The target was an HTH cro/C1-type domain-containing protein from Cyanobacteriota.

Target sequence: MSIHKQIINQPEIGQFIYEIRLVMGLTQEELAIILGVTLPTVNRWENGHNKPSKLAVQQIEVLVEKLGEKGQKILAKYHLAT

Starting minibinder sequence: EEEEEEELRRAARRMAIIAALDYLRGDGPSPNARRRLTYLFRYLRAPAEGGDPEARRKVAALLQ

Modelled complex:
Amino acid sequence: MSIHKQIINQPEIGQFIYEIRLVMGLTQEELAIILGVTLPTVNRWENGHNKPSKLAVQQIEVLVEKLGEKGQKILAKYHLAT
Amino acid sequence: EEEEEEELRRAARRMAIIAALDYLRGDGPSPNARRRLTYLFRYLRAPAEGGDPEARRKVAALLQ
């Protein structure tokens, strides 16, 4: 098995963030509020224009962990876990 | 003093995450989870000065 690229370095991280947000039932603004960033920042992440900071990635990982099985299903879908 | 307000906002963000997960994805979301989520977002969305004093008071009480 070859080493897969890290989630934070993939264009797929934007799609991943989008799916996490939808599962939580949040708007982009609400996700931005939770993460302590601006609405345009979340929008740029989801559209693949910017990569999230290390801190933001850590916060997103916490969300995935708290989602339990639903978060693990999304993670497996993208093959983003190391 | 200023750091205490910043800490309240950070705690409110963490609680909003928990409430959202409990309300939307929990095995038995309570009506209180929806109410908590509503005023947590009201507090976080409003500016700190002159924002939503009722929401701030409720968030502060929740986090006691």

All structures and binding outcomes described here were predicted by computation, and none was measured.

The first step combined Leu21Val in binder helix 1 with Arg45Glu in helix 2, and ranked lower than the starting design, which remained the current lead. Leu21 had rested against target Lys66 and Leu67, while Arg45 had touched target Ile33 and formed a salt bridge with Glu29. The variant could not be placed reliably on the target. A glutamate facing Glu29 would replace attraction with repulsion, although the shorter valine may also have contributed.

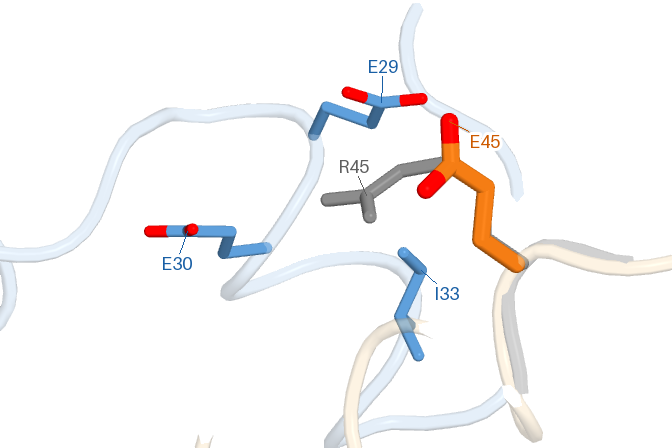
Arg45Glu laid onto the earlier pose near target Glu29, Glu30 and Ile33, with the old side chain in gray, the new one in orange and target residues in blue. These views use one predicted model apiece and draw its polar contacts as dashes; some don't hold up in repeat predictions, and the text doesn't count them.

Leu24Ala, in helix 1, ranked higher and became the current lead. Leucine had contacted target Met24, whereas alanine also reached Val23 and made a backbone hydrogen bond to target Lys70. Binder Tyr23 gained contact with target Met24 and Gly25, and binder Arg25 hydrogen-bonded to the Lys66 backbone. Binder Ile17 lost target Leu63, and Arg45 lost Ile33. The smaller side chain probably let this end of the helix settle closer to the target.

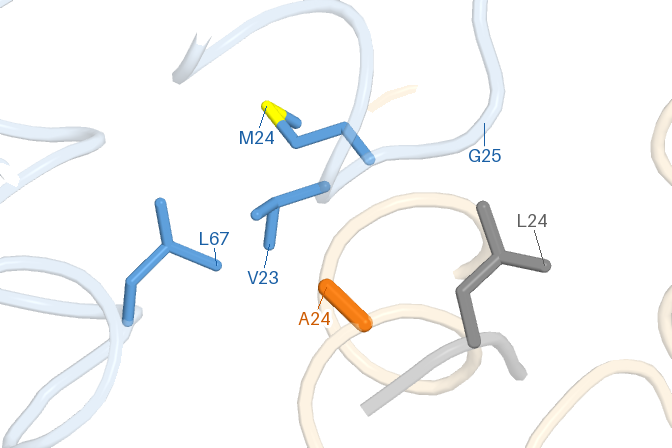
Leu24Ala with target Val23, Met24, Gly25 and Leu67.

Arg13Thr, Leu21Ile and Ala24Tyr, all in helix 1, were together predicted to be damaging and were dropped. Thr13 still touched target Ile34 but lacked the arginine's hydrogen bonds to the backbone of Ile33 and Ile34, and Ile21 lost target Met24. Tyr24 lay against target Met24 and Gly25, without the Val23 contact or the bond to Lys70. Binder Tyr23 and Arg25 lost their recent gains, while Ile17 recovered target Leu63. Renewed bulk at position 24 was a plausible cause, but was not isolated.

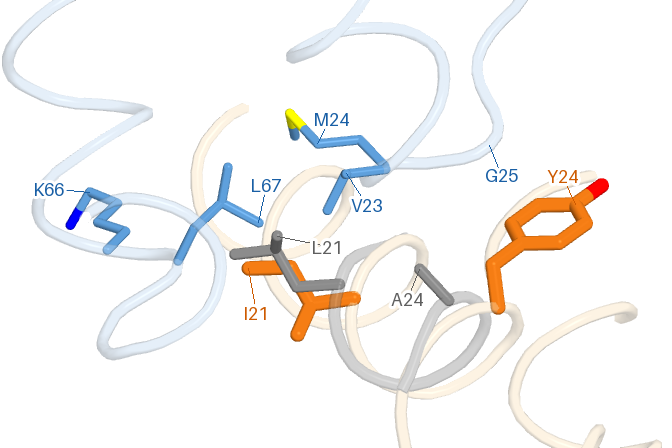
Ala24Tyr and Leu21Ile, with the old binder laid onto the new pose, beside target Val23, Met24, Gly25, Lys66 and Leu67.

The next step, Ala24Ile alone, ranked far lower than the current lead. Isoleucine kept the contacts with target Val23 and Met24 and the backbone bond to Lys70. Elsewhere, binder Tyr23 left target Met24 and Gly25, and Ile17 regained Leu63. These changes hardly accounted for so large a drop, but the results with leucine, tyrosine and isoleucine all fitted a site with little room. Alanine was kept.

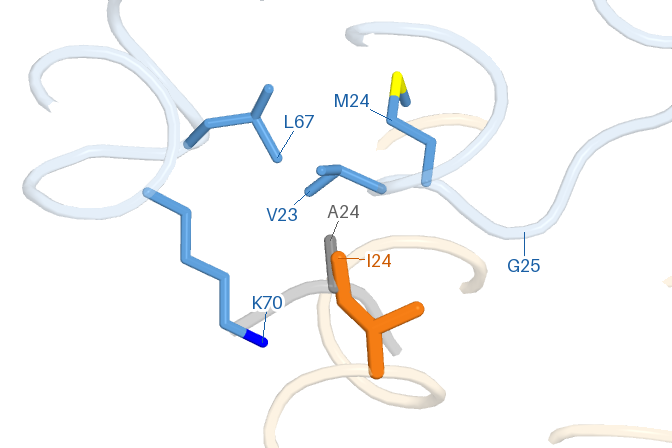
Ala24Ile with target Val23, Met24, Gly25, Leu67 and Lys70.

Pairing Ile17Thr with Tyr23Val in helix 1 was predicted to be advantageous, and both were carried forward. Threonine, branched like isoleucine but smaller and more polar, preserved the contact with target Ile34. Val23 made no lasting contact where the tyrosine had met target Met24 and Gly25, so those interactions appeared dispensable. The contacts did not explain the gain, and neither mutation could be credited separately.

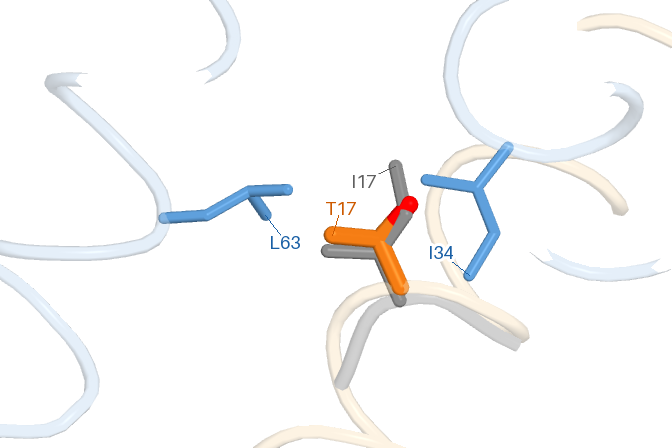
Ile17Thr with target Ile34 and Leu63.

Ala16Leu, also in helix 1, left the ranking essentially unchanged and was not retained. Alanine had only grazed target Ile34, and leucine made fuller contact with it. The site evidently had room for a larger hydrophobic group, but filling it brought no predicted benefit.

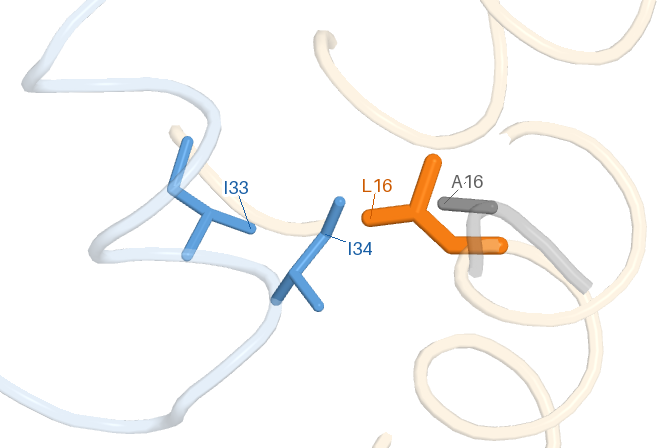
Ala16Leu with target Ile33 and Ile34.

With Glu2Pro, Ala19Leu and Arg25Val in helix 1, the design ranked higher and replaced the current lead. Positions 2 and 19 had no persistent target contact before or after. Valine gave up the arginine's hydrogen bond to the backbone of target Lys66 but stayed against Leu67. A compact nonpolar group may have suited that leucine, and removing a positive charge near target Lys66 and Lys70 may have helped. Effects of the other mutations on the binder's own fold could not be excluded.

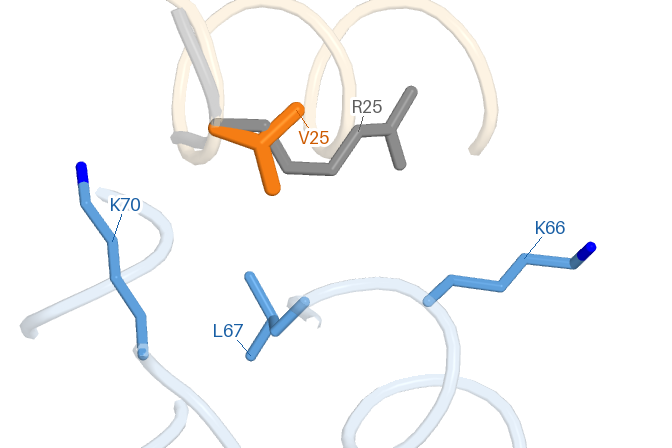
Arg25Val with target Lys66, Leu67 and Lys70.

Ala20Val in helix 1, Gly51Pro in a loop and Ala60Leu in helix 3 were jointly predicted to be tolerated, without displacing the current lead. Ala20 had lightly brushed target Met24, Leu26 and Ile34, whereas valine sat more firmly against Met24 and Leu26. Positions 51 and 60 stayed out of the interface. As at position 16, extra hydrophobic contact came with no net gain.

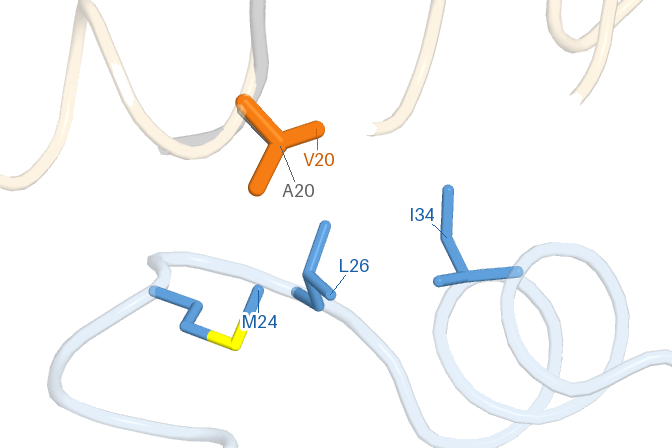
Ala20Val with target Met24, Leu26 and Ile34.

Tested by itself, Ala60Leu ranked about level with the current lead and was set aside. Neither side chain engaged the target from helix 3. This made it less likely that the mutation had masked a benefit in the preceding step.

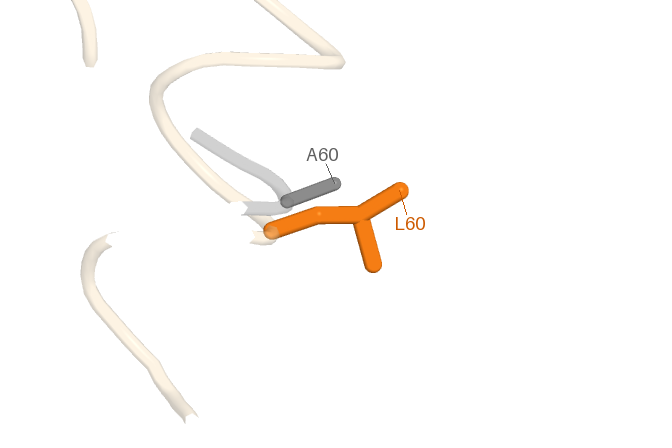
Ala60Leu, with no target residue near enough to be drawn.

Gly26Ile, in the loop after helix 1, was predicted to be severely damaging and was discarded. The glycine had made only glancing contact with target Lys70, yet the variant had no dependable binding pose. So slight a contact was unlikely to explain the loss. Glycine can adopt backbone angles that are unfavorable for isoleucine, and the turn out of the helix may have needed them.

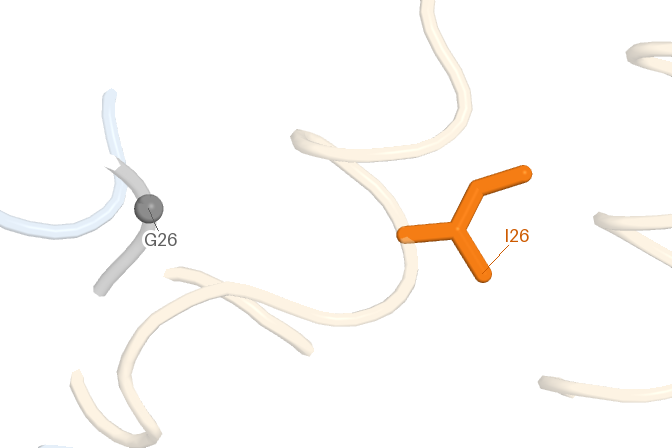
Gly26Ile laid onto the earlier pose, with no target residue near enough to be drawn.

A step combining Arg13Ala, Ala16Lys and Phe41Arg ranked much lower, leaving the current lead in place. Arg13 had contacted target Ile34, with Ala16 at the fringe of the same residue. From helix 2, Phe41 had covered a largely hydrophobic patch formed by target Leu26, Glu30, Ile33 and Ile34. No reliable arrangement emerged for the variant. Bringing charges onto this surface while removing the aromatic ring was a likely cause, though the individual effects were unresolved.

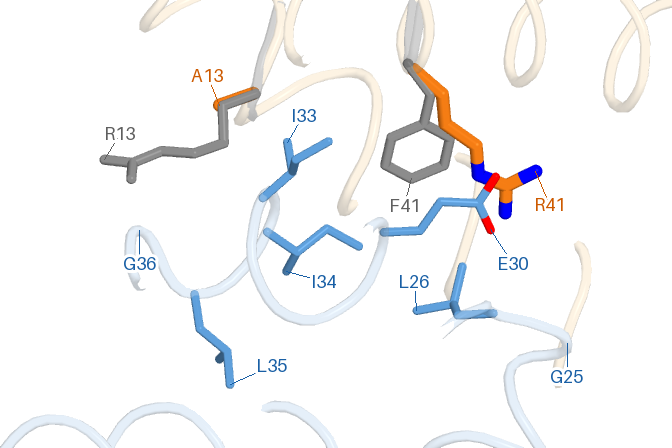
Phe41Arg and Arg13Ala laid onto the earlier pose, near target Leu26, Glu30, Ile33 and Ile34.

Leu21Ile with Asp22Lys, in helix 1, was predicted to be tolerated but was not adopted. Leucine had spanned target Met24, Lys66 and Leu67, of which isoleucine kept only Lys66. Position 22 had no stable target contact with either charge. Position 21 thus seemed to accept another hydrophobic residue of the same size, even with reduced contact.

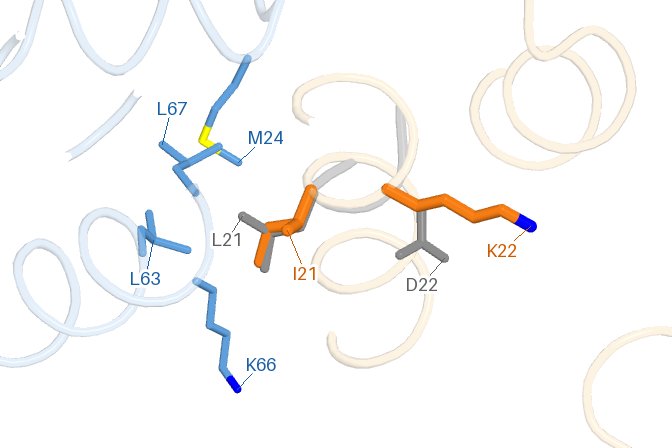
Leu21Ile and Asp22Lys with target Met24, Leu63, Lys66 and Leu67.

The single mutation Phe41Leu ranked lower, so phenylalanine was kept. Leucine still met target Glu30 and Ile33 but no longer reached Leu26 or Ile34, and a new contact between binder Arg13 and target Gly36 did not compensate. Hydrophobicity alone appeared insufficient here, with the broad, flat ring probably needed to span the patch.

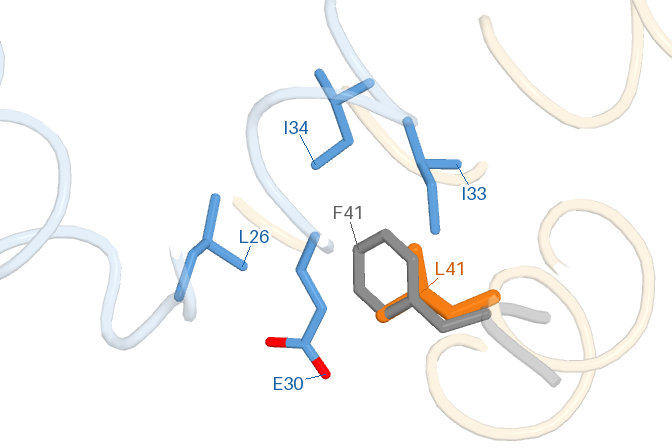
Phe41Leu with target Leu26, Glu30, Ile33 and Ile34.

Leu21Glu and Phe41Tyr together were predicted to be strongly damaging and were not carried forward. The binder shifted on the target. Glu21 formed a salt bridge with target Lys66 but lost Met24 and Leu67. Tyr41 hydrogen-bonded to target Glu29 and lay against it and Ile33, leaving Leu26, Glu30 and Ile34. The new polar interactions apparently could not repay the lost hydrophobic contact, although either mutation might have dominated.

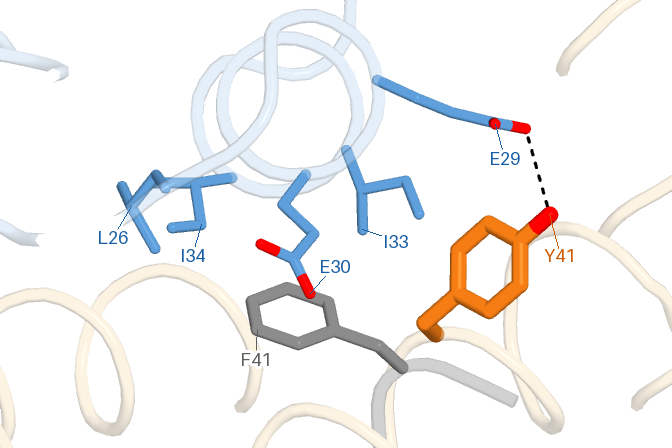
Phe41Tyr with target Leu26, Glu29, Glu30, Ile33 and Ile34.

Introducing Ala20Ser, Ala24Pro and Phe41His gave a variant that ranked far below the current lead and was dropped. Its position on the target was uncertain. Serine added polarity where Ala20 had skimmed target Met24, Leu26 and Ile34. Proline could have distorted helix 1 where the Ala24 backbone bonded to target Lys70, and histidine offered a smaller, more polar ring to the patch covered by Phe41. Any of these could have contributed.

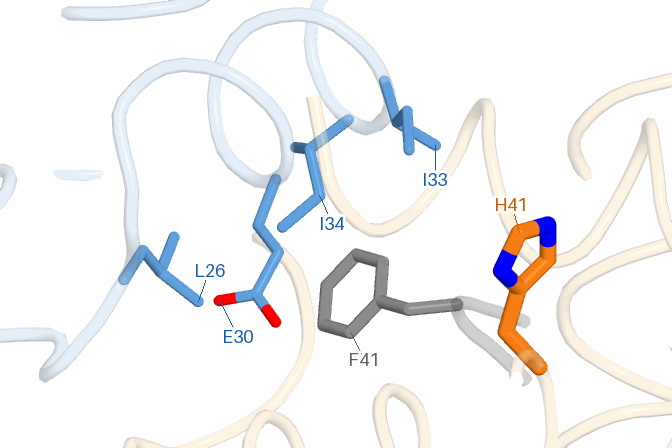
Phe41His laid onto the earlier pose, near target Leu26, Glu30, Ile33 and Ile34.

Ala16Leu, Leu21Ile and Ala60Leu in combination ranked about the same as the current lead, which was retained. Leu16 again made fuller contact with target Ile34, and Leu60 remained outside the interface. Ile21 kept target Lys66 and exchanged Met24 and Leu67 for Leu63. Binder Arg45 gained target Ile33, while Phe41 lost Leu26. Mutations tolerated in earlier steps thus redistributed contacts without adding up to a predicted advantage.

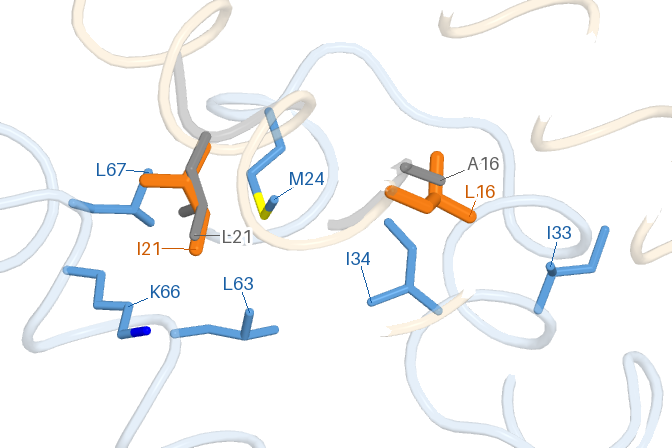
Leu21Ile and Ala16Leu with target Met24, Ile33, Ile34, Leu63, Lys66 and Leu67.

The best design overall carried Glu2Pro, Ile17Thr, Ala19Leu, Tyr23Val, Leu24Ala and Arg25Val. It ranked far higher than the starting design, and its interface was predicted with confidence.

Final sequence: EPEEEEELRRAARRMATILALDVAVGDGPSPNARRRLTYLFRYLRAPAEGGDPEARRKVAALLQ

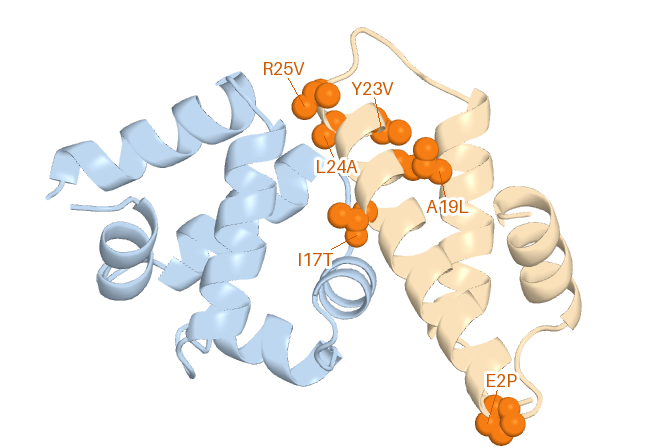
The final complex, with the target in pale blue, the binder in pale orange and side chains that differ from the start as orange spheres.

Overall, the predictions favored a binder that covered the target's hydrophobic surface with its first two helices. In helix 2, phenylalanine was preferred at position 41, over target Leu26, Glu30, Ile33 and Ile34. Leu44 lay beside it on target Ile33, though it was never varied, and the positive Arg45 paired with target Glu29. In helix 1, the favored arrangement placed Arg13 and Thr17 against target Ile34, leucine at 21 against Met24, Lys66 and Leu67, and valine at 25 against Leu67, with isoleucine tolerated at 21. Position 24 was best kept small, as an alanine whose backbone bonded to target Lys70, and glycine was preferred to isoleucine at 26.

The clearest changes to avoid, each supported by a single mutation, were bulk at 24, isoleucine at 26 and loss of the ring at 41. Polar or charged residues at 41, and glutamate at 21 or 45, also appeared only in lower-ranking designs, though always alongside other mutations. Larger hydrophobic residues at 16, 20 and 60 offered no predicted gain in binding.